The target is regulatory protein RecX from the Microgenomates group.

Target sequence: MNSTHELLLVDAYRLLSRRPQSEKELRTKFQQYGYKKKIEDLLDNINYVVEQLKKEEYIDDKKFADWYVSQRQDFRPRSKRRLTVELTQKGISDEIIEIALEGYNEELVLKKLIEKKKEGYSTEELINYLLGQGFPYDLIKTVL

Starting nanobody binder, numbered sequentially along the chain: EVQLVESGGGLVQAGGSLRLSCVASGIWTTSIYHAWYRQPPGNERDWVATILSQDPGYADSVKGRFTVSRDNAKNTLYLQMNSLEPEDTATYYCWDFSGDIWGQGTLVTVSS

This is the structural model for those sequences.
Amino acid sequence: MNSTHELLLVDAYRLLSRRPQSEKELRTKFQQYGYKKKIEDLLDNINYVVEQLKKEEYIDDKKFADWYVSQRQDFRPRSKRRLTVELTQKGISDEIIEIALEGYNEELVLKKLIEKKKEGYSTEELINYLLGQGFPYDLIKTVL
Amino acid sequence: EVQLVESGGGLVQAGGSLRLSCVASGIWTTSIYHAWYRQPPGNERDWVATILSQDPGYADSVKGRFTVSRDNAKNTLYLQMNSLEPEDTATYYCWDFSGDIWGQGTLVTVSS
């Protein structure tokens, strides 16, 4: 294992200690660092390290998506539309996103968000806020 | 169904110590990526400590006071908490990356 691989791995382990990472997140970090350091054959070195992390099960985009969705359901309520945008930005495929959202109870999440926000909004303001967060109008009507 | 069960929480005075355990009700996966999180009342779940294979990592707020370890023979993840402060009051959860499995939590209350 060469010194470039060791440098990338150490940084990956530090990031992973805090929370799961998507493959795209790690590749983006490695590309930014390698560009700044003018590392030759950067793509090949990144590919090697990323494949090692995947083989050793330190990263897995399906498990990342499942973790991401569960964190947002329990504490930071998000619509399915908002979660889809966020996971796409993290480089998660549409197929994985669809699977990760199969059990997502958007109605329950919407009820939690309404309870949290209702004292600060009129009914019209609340509907507009919830639409802006990506909740479907029909679902909002069902809950209100 | 595989479950994670935390234990060892309770009421403790500031400066005291507790050891939390997380036992799998089945076979731990071959996953080498486990963590402890905590959720203070009314707040989001915060990262506390991780063990990646043999390498522990800690949040700044607990570094030097908390130690994470794993006993594979007992399928148990531990969190040793020393020099506890009132800010450490929270429900503590263990987590396994491979199965994306959370325990039900164990409450730690630190009184002044």
């Amino acid at each position: 294992m060469n010194s470039t691989h060791e440098l990338l791995l150490v940084d990956a382990y530090r990031l992973l200690s805090r929370r799961p990472q998507s493959e795209k997140e790690l590749r983006t970090k490695f590309q930014q660092y390698g560009y700044k350091k003018k590392i030759e054959d950067l793509l090949d070195n990144i590919n090697y390290v990323v494949e090692q992390l995947k083989k050793e099960e330190y990263i897995d985009d399906k498990k990342f998506a499942d973790w991401y969705v569960s964190q947002r359901q329990d504490f930071r309520p998000r619509s399915k539309r908002r979660l889809t945008v966020e996971l796409t930005q993290k480089g998660i495929s549409d197929e994985i996103i669809e699977i990760a959202l199969e059990g997502y109870n958007e109605e329950l999440v919407l009820k939690k968000l309404i309870e949290k926000k209702k004292e600060g909004y009129s009914t019209e303001e609340l509907i507009n806020y919830l639409l802006g967060q990506g909740f479907p109008y029909d679902l909002i009507k069902t809950v209100l | 169904e595989v479950q994670l069960v935390e234990s060892g929480g309770g009421l403790v005075q500031a400066g005291g110590s507790l050891r939390l355990s997380c036992v799998a009700s089945g076979i731990w996966t071959t996953s080498i990526y486990h963590a402890w999180y905590r959720q203070p009342p009314g707040n989001e779940r915060d990262w506390v400590a991780t063990i990646l294979s043999q390498d522990p990592g800690y949040a700044d707020s607990v570094k030097g006071r908390f130690t994470v370890s794993r006993d594979n023979a007992k399928n148990t993840l531990y969190l040793q908490m020393n020099s506890l402060e009132p800010e450490d009051t929270a429900t503590y959860y263990c987590w396994d990356f491979s199965g994306d499995i959370w325990g039900q939590g164990t409450l730690v209350t630190v009184s002044s």

All structures and binding effects here are computed, not measured.

## Variant 1: I32->N

Binder I32, in CDR1, rests against target Y58. Does I32->N enhance binding over the starting design?

Result: Yes, it enhances predicted binding and becomes the best design so far. N32 still touches target Y58, and binder Y33 now does too. A polar side chain may help the loop settle around that ring.

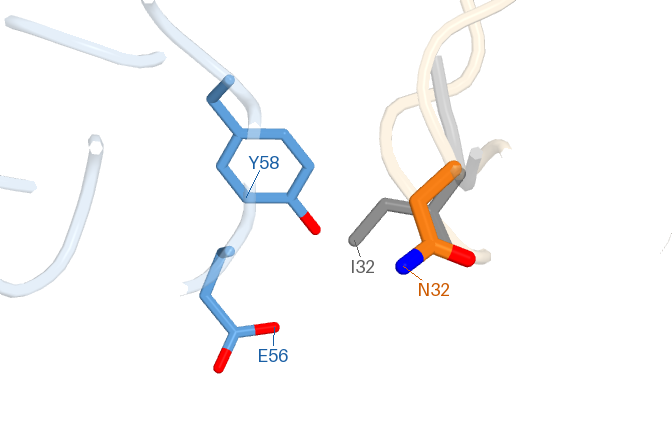
I32->N near target E56 and Y58, with the old side chain gray, the new one orange and target residues blue. Here and below, any dashes link polar atoms that lie close in one sampled model; some don't hold up in repeat predictions, and the text doesn't count them.

## Variant 2: Y33->F

Binder Y33, in CDR1, hydrogen-bonds to the backbone of target L16 and R19 and touches L16 and Y58. Does Y33->F damage the interface?

Result: Yes, predicted binding suffers greatly, and the edit is dropped. No reliable bound structure emerges. Phenylalanine lacks only the hydroxyl, so those backbone hydrogen bonds probably anchor the binder.

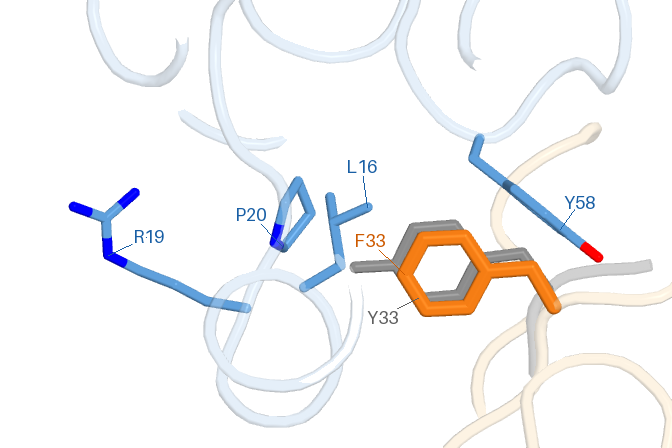
Y33->F with target L16, R19, P20 and Y58.

## Variant 3: Y33->S and D100->P

Binder Y33 bonds to the target backbone, while binder D100, in CDR3, touches target D66 and W67 and hydrogen-bonds to the latter's backbone. What is the binding outcome of Y33->S with D100->P?

Result: A large predicted reduction, and neither edit is kept. The binder's placement becomes uncertain. Serine is probably too short to reach the same backbone, and proline may distort CDR3, but their effects cannot be separated.

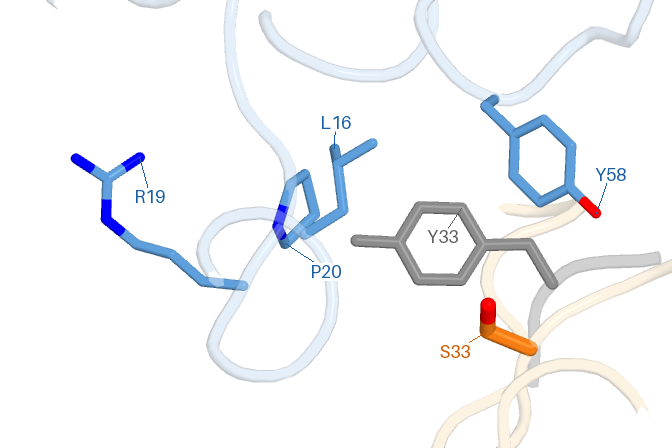
Y33->S with target L16, R19, P20 and Y58.

## Variant 4: F97->L and S98->P

In the binder's CDR3, F97 lies against target P20, I59, D60 and K63, and S98 hydrogen-bonds to target K63. Does F97->L with S98->P enhance binding?

Result: No, it sharply reduces predicted binding, and both edits are discarded. The complex cannot be modelled with confidence. Losing the aromatic ring, constraining the loop with proline, or both could be responsible.

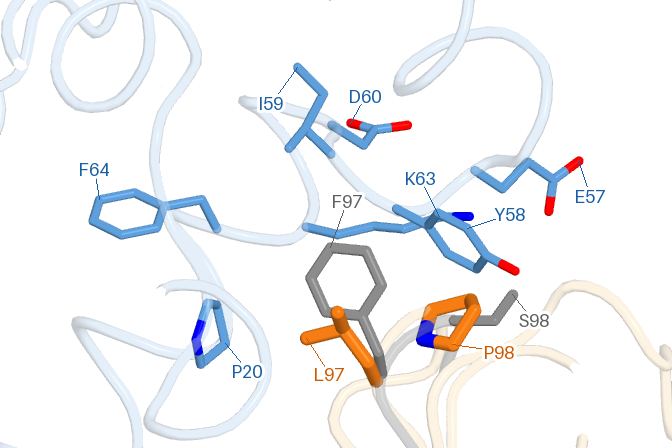
F97->L and S98->P laid onto the earlier design's pose, with target P20, I59, D60 and K63.

## Variant 5: F97->R

Binder F97 sits among target P20, I59, D60 and K63. Does F97->R alone harm the interface?

Result: Yes, binding is expected to suffer badly, so F97 stays. No dependable binding arrangement is found. A flexible, charged arginine probably fits poorly beside the target's nonpolar P20 and I59 and positive K63.

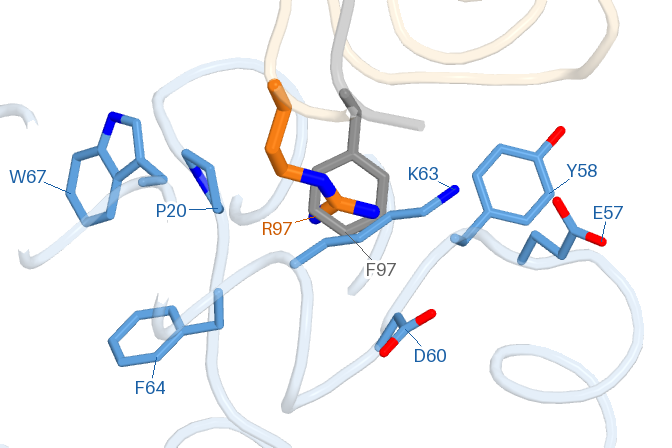
F97->R with target P20, D60, K63 and their neighbours.

## Variant 6: L52->V and S53->K

In the binder's CDR2, L52 touches target Y13 and Y58, while S53 only grazes that Y58. What is the outcome of L52->V with S53->K?

Result: A large predicted improvement, and both edits are carried forward. V52 contacts target Y13, L16, S17 and Y58, and K53 lies against both tyrosines. Elsewhere, binder Y37 gains a hydrogen bond to target W67, and binder F97 and S98 reach target E57. Binder W47 loses its bond to target S17's backbone, and binder F97 leaves target P20.

The smaller valine may let CDR2 sit closer while lysine's long chain covers the rings, though neither edit is tested alone.

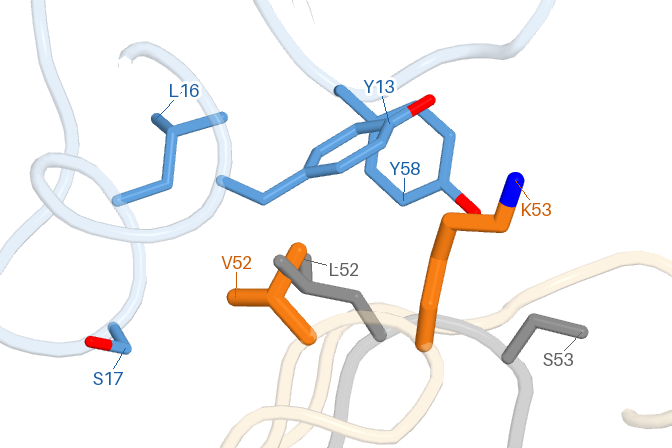
L52->V and S53->K with target Y13, L16, S17 and Y58.

## Variant 7: T29->K

Binder T29, in CDR1, makes no consistent target contact. Does T29->K enhance binding?

Result: No, predicted binding is essentially unaltered, and T29 stays. K29 forms a salt bridge with target E57, but binder K53 loses contact with target Y58. These changes may cancel, or the bridge may be worth little in competition with water.

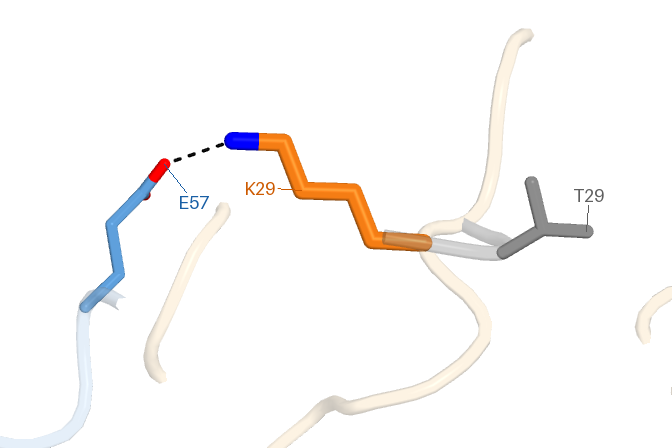
T29->K with target E57.

## Variant 8: G57->N

Binder G57, in CDR2, only brushes target S17. Does G57->N damage the interface?

Result: No, it is predicted to benefit binding, and it joins the best design so far. N57 rests on target S17 and hydrogen-bonds to both its side chain and backbone. The amide probably helps by supplying polar contacts beyond glycine's reach.

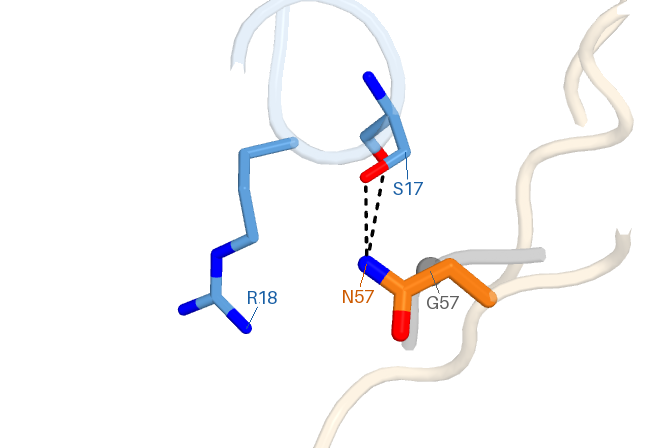
G57->N with target S17 and R18.

## Variant 9: S98->A

Binder S98 touches and hydrogen-bonds to target E57, and its backbone bonds to target K63. What is the binding outcome of S98->A?

Result: No meaningful predicted shift, so S98 stays. Alanine keeps the E57 contact and the backbone bond, suggesting that the hydroxyl is dispensable. Binder Q39 also loses a hydrogen bond to target D74.

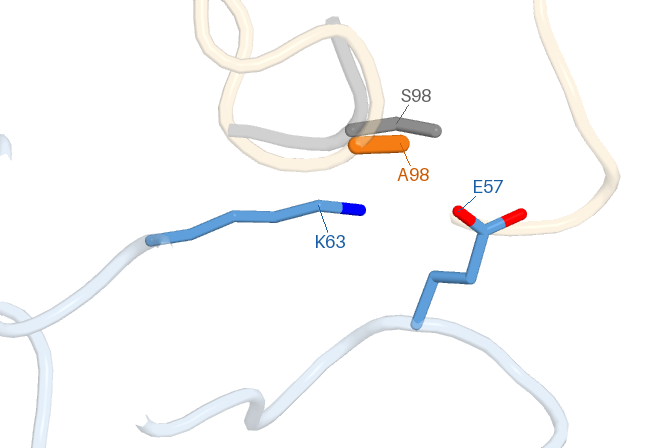
S98->A with target E57 and K63.

## Variant 10: N32->D

In the best design so far, binder N32 only skims target Y58. Does N32->D enhance binding?

Result: No, it greatly reduces predicted binding and is dropped. Yet D32's backbone hydrogen-bonds to target Y58, and binder S31 gains contact with target E57 and Y58. These contacts do not explain the loss. One possibility is that aspartate, unlike neutral isoleucine or asparagine, is repelled by the target's acidic E56 and E57.

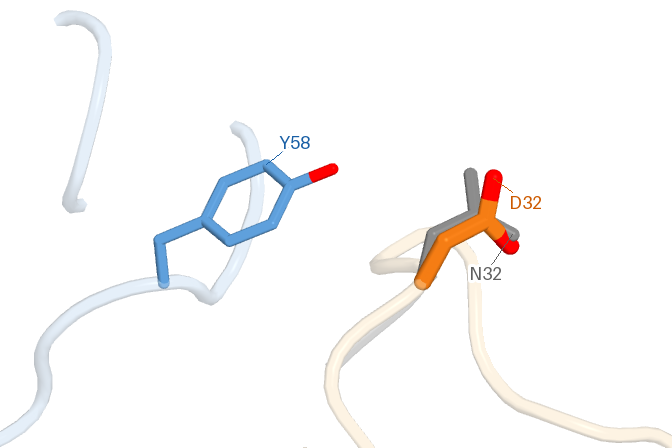
N32->D with target Y58.

## Variant 11: D55->T

Binder D55, in CDR2, has no lasting contact with the target. Does D55->T harm the interface?

Result: No, predicted binding holds, though the edit is not kept. T55 does not engage the target either, which likely explains the tolerance. The bond from binder Q39 to target D74 disappears without evident cost.

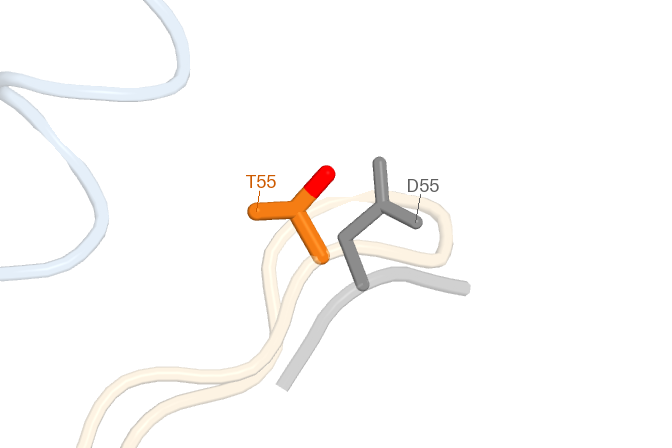
D55->T, with no target residue close enough to draw.

## Variant 12: Q54->D

Binder Q54, also in CDR2, lacks a regular target partner. What is the outcome of Q54->D?

Result: No meaningful shift in computed binding, and Q54 stays. D54 also finds no partner, so its charge is probably too distant to matter. Binder Q39 loses its bond to target D74, and binder W47 its contact with target R18.

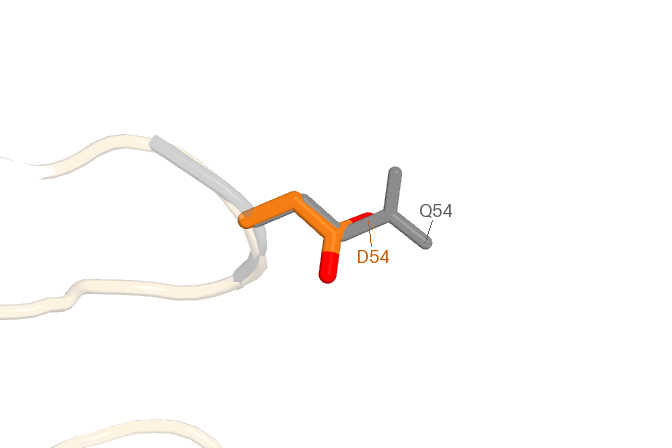
Q54->D, with no target residue near enough to show.

## Variant 13: T29->K and S98->A

Binder T29 has no stable target contact, while binder S98 bonds to target E57 and K63. Does combining T29->K and S98->A enhance binding?

Result: No, modelled binding is about the same, and neither edit is kept. K29 forms a salt bridge with target E57, while A98 touches that glutamate without a hydrogen bond and keeps its backbone bond to target K63. Binder W47 leaves target R18. As with the single edits, polar bonds to target E57 seem to add little.

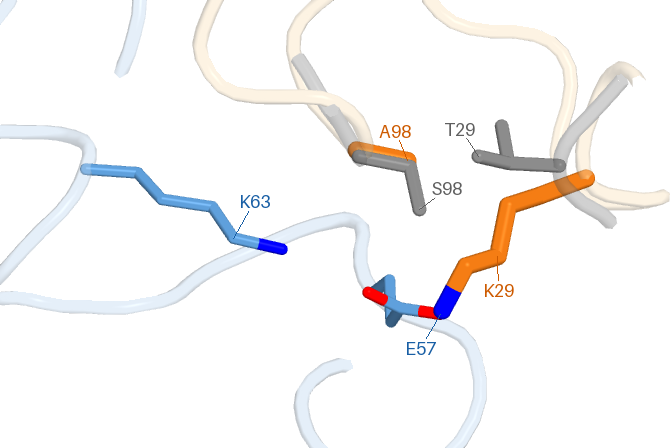
S98->A and T29->K with target E57 and K63.

## Variant 14: T30->V

Binder T30, in CDR1, makes glancing contact with target E57. Does T30->V damage the interface?

Result: No, binding is expected to hold, and T30 stays. Valine makes no consistent target contact, suggesting that the original one contributes little.

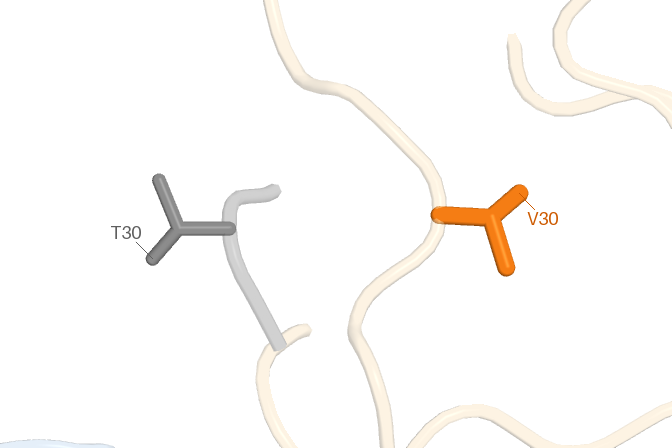
T30->V, with the old binder laid onto the new pose and no target residue close enough to draw.

## Variant 15: T30->S

Binder T30 just reaches target E57. What is the binding outcome of T30->S, which keeps the hydroxyl and removes the methyl?

Result: No meaningful predicted shift, and the edit is set aside. Serine brushes the same glutamate. Neither threonine's methyl nor its hydroxyl appears important here.

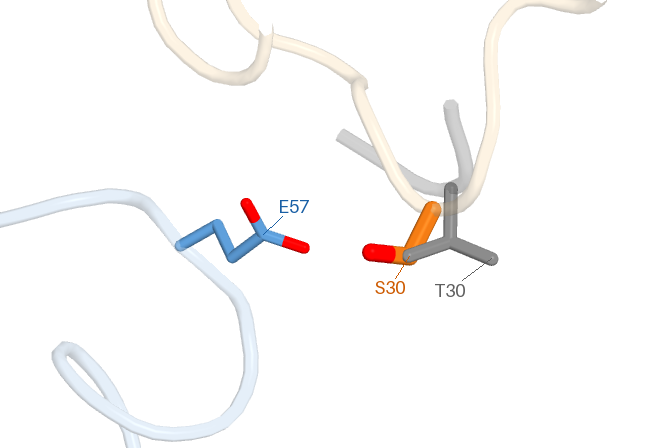
T30->S with target E57.

## Variant 16: D100->S

Binder D100 now forms a salt bridge with target K62 and touches target K63 and the similarly charged D66. Does D100->S enhance binding?

Result: No, predicted binding is about unchanged, so D100 stays. Serine touches target K63 and hydrogen-bonds to D66, while binder Q39 loses its bond to target D74. Relief from repulsion and the new bond may offset the lost salt bridge.

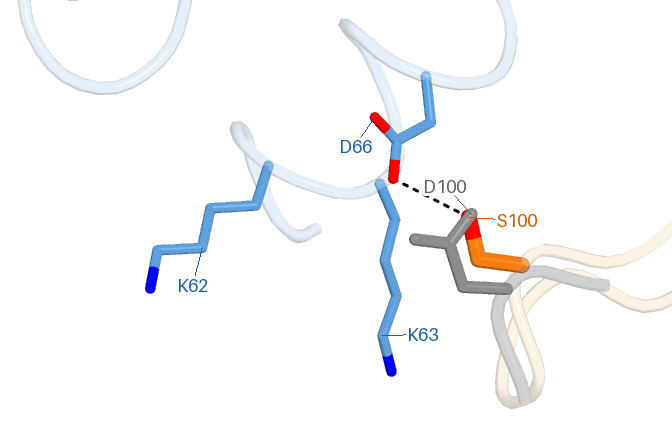
D100->S with target K62, K63 and D66.

## Variant 17: F97->Y

Binder F97 now nestles against target E57, Y58, I59, D60 and K63. Does F97->Y harm the interface?

Result: Yes, predicted binding suffers greatly, and the edit is dropped. Y97 touches target P20, Y58, I59 and K63 and hydrogen-bonds to D60's backbone. Binder S31 and Y33 gain contacts with target E57 and P20, respectively. However, binder D100 loses target K62 and K63, and binder Q39 loses its bond to target D74. Accommodating the hydroxyl may shift CDR3 at a cost the new bond cannot repay.

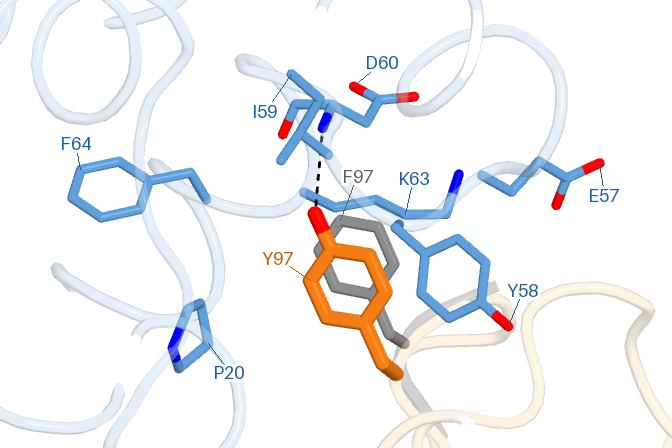
F97->Y with target P20, Y58, I59, D60, K63 and their neighbours.

## The best design and what the target wants

The best design carries I32->N, L52->V, S53->K and G57->N. It is predicted to bind far better than the start, with a confidently modelled interface.

Final sequence: EVQLVESGGGLVQAGGSLRLSCVASGIWTTSNYHAWYRQPPGNERDWVATIVKQDPNYADSVKGRFTVSRDNAKNTLYLQMNSLEPEDTATYYCWDFSGDIWGQGTLVTVSS

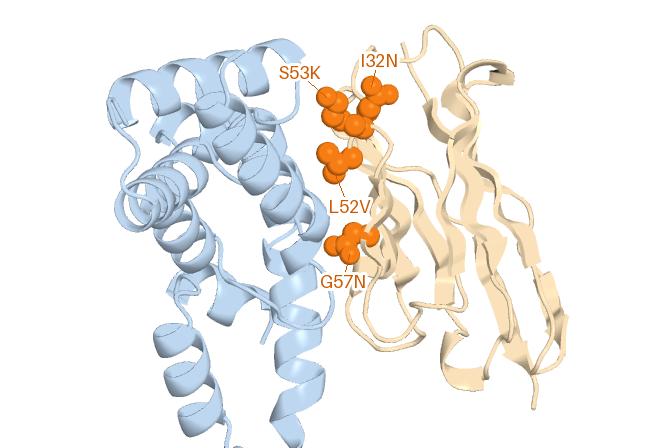
The final complex, with the target pale blue, the binder pale orange and side chains that differ from the start as orange spheres.

The predictions favor two precise aromatic anchors on the binder: tyrosine at 33, whose hydroxyl reaches the backbone of target L16 and R19, and phenylalanine at 97, against target I59 and its neighbours. In CDR2, they favor compact V52 paired with long K53 over target Y13 and Y58, plus an amide at 57 to bond with target S17. At binder position 32, neutral, polar asparagine fares best of the residues tried.

Other modelled contacts go untested by direct edits, including binder Y37, W95 and W102 with target W67, binder T50 with target S17, and binder E44 with target R76. Binder positions 29, 30, 54 and 55 tolerate the edits tried without predicted gain, as do 98 with alanine and 100 with serine.

The predictions argue against removing the hydroxyl at binder position 33, putting arginine or tyrosine at 97, or placing a negative charge at 32. Prolines at 98 and 100 are also suspect, although each is tried only alongside an edit to an aromatic anchor.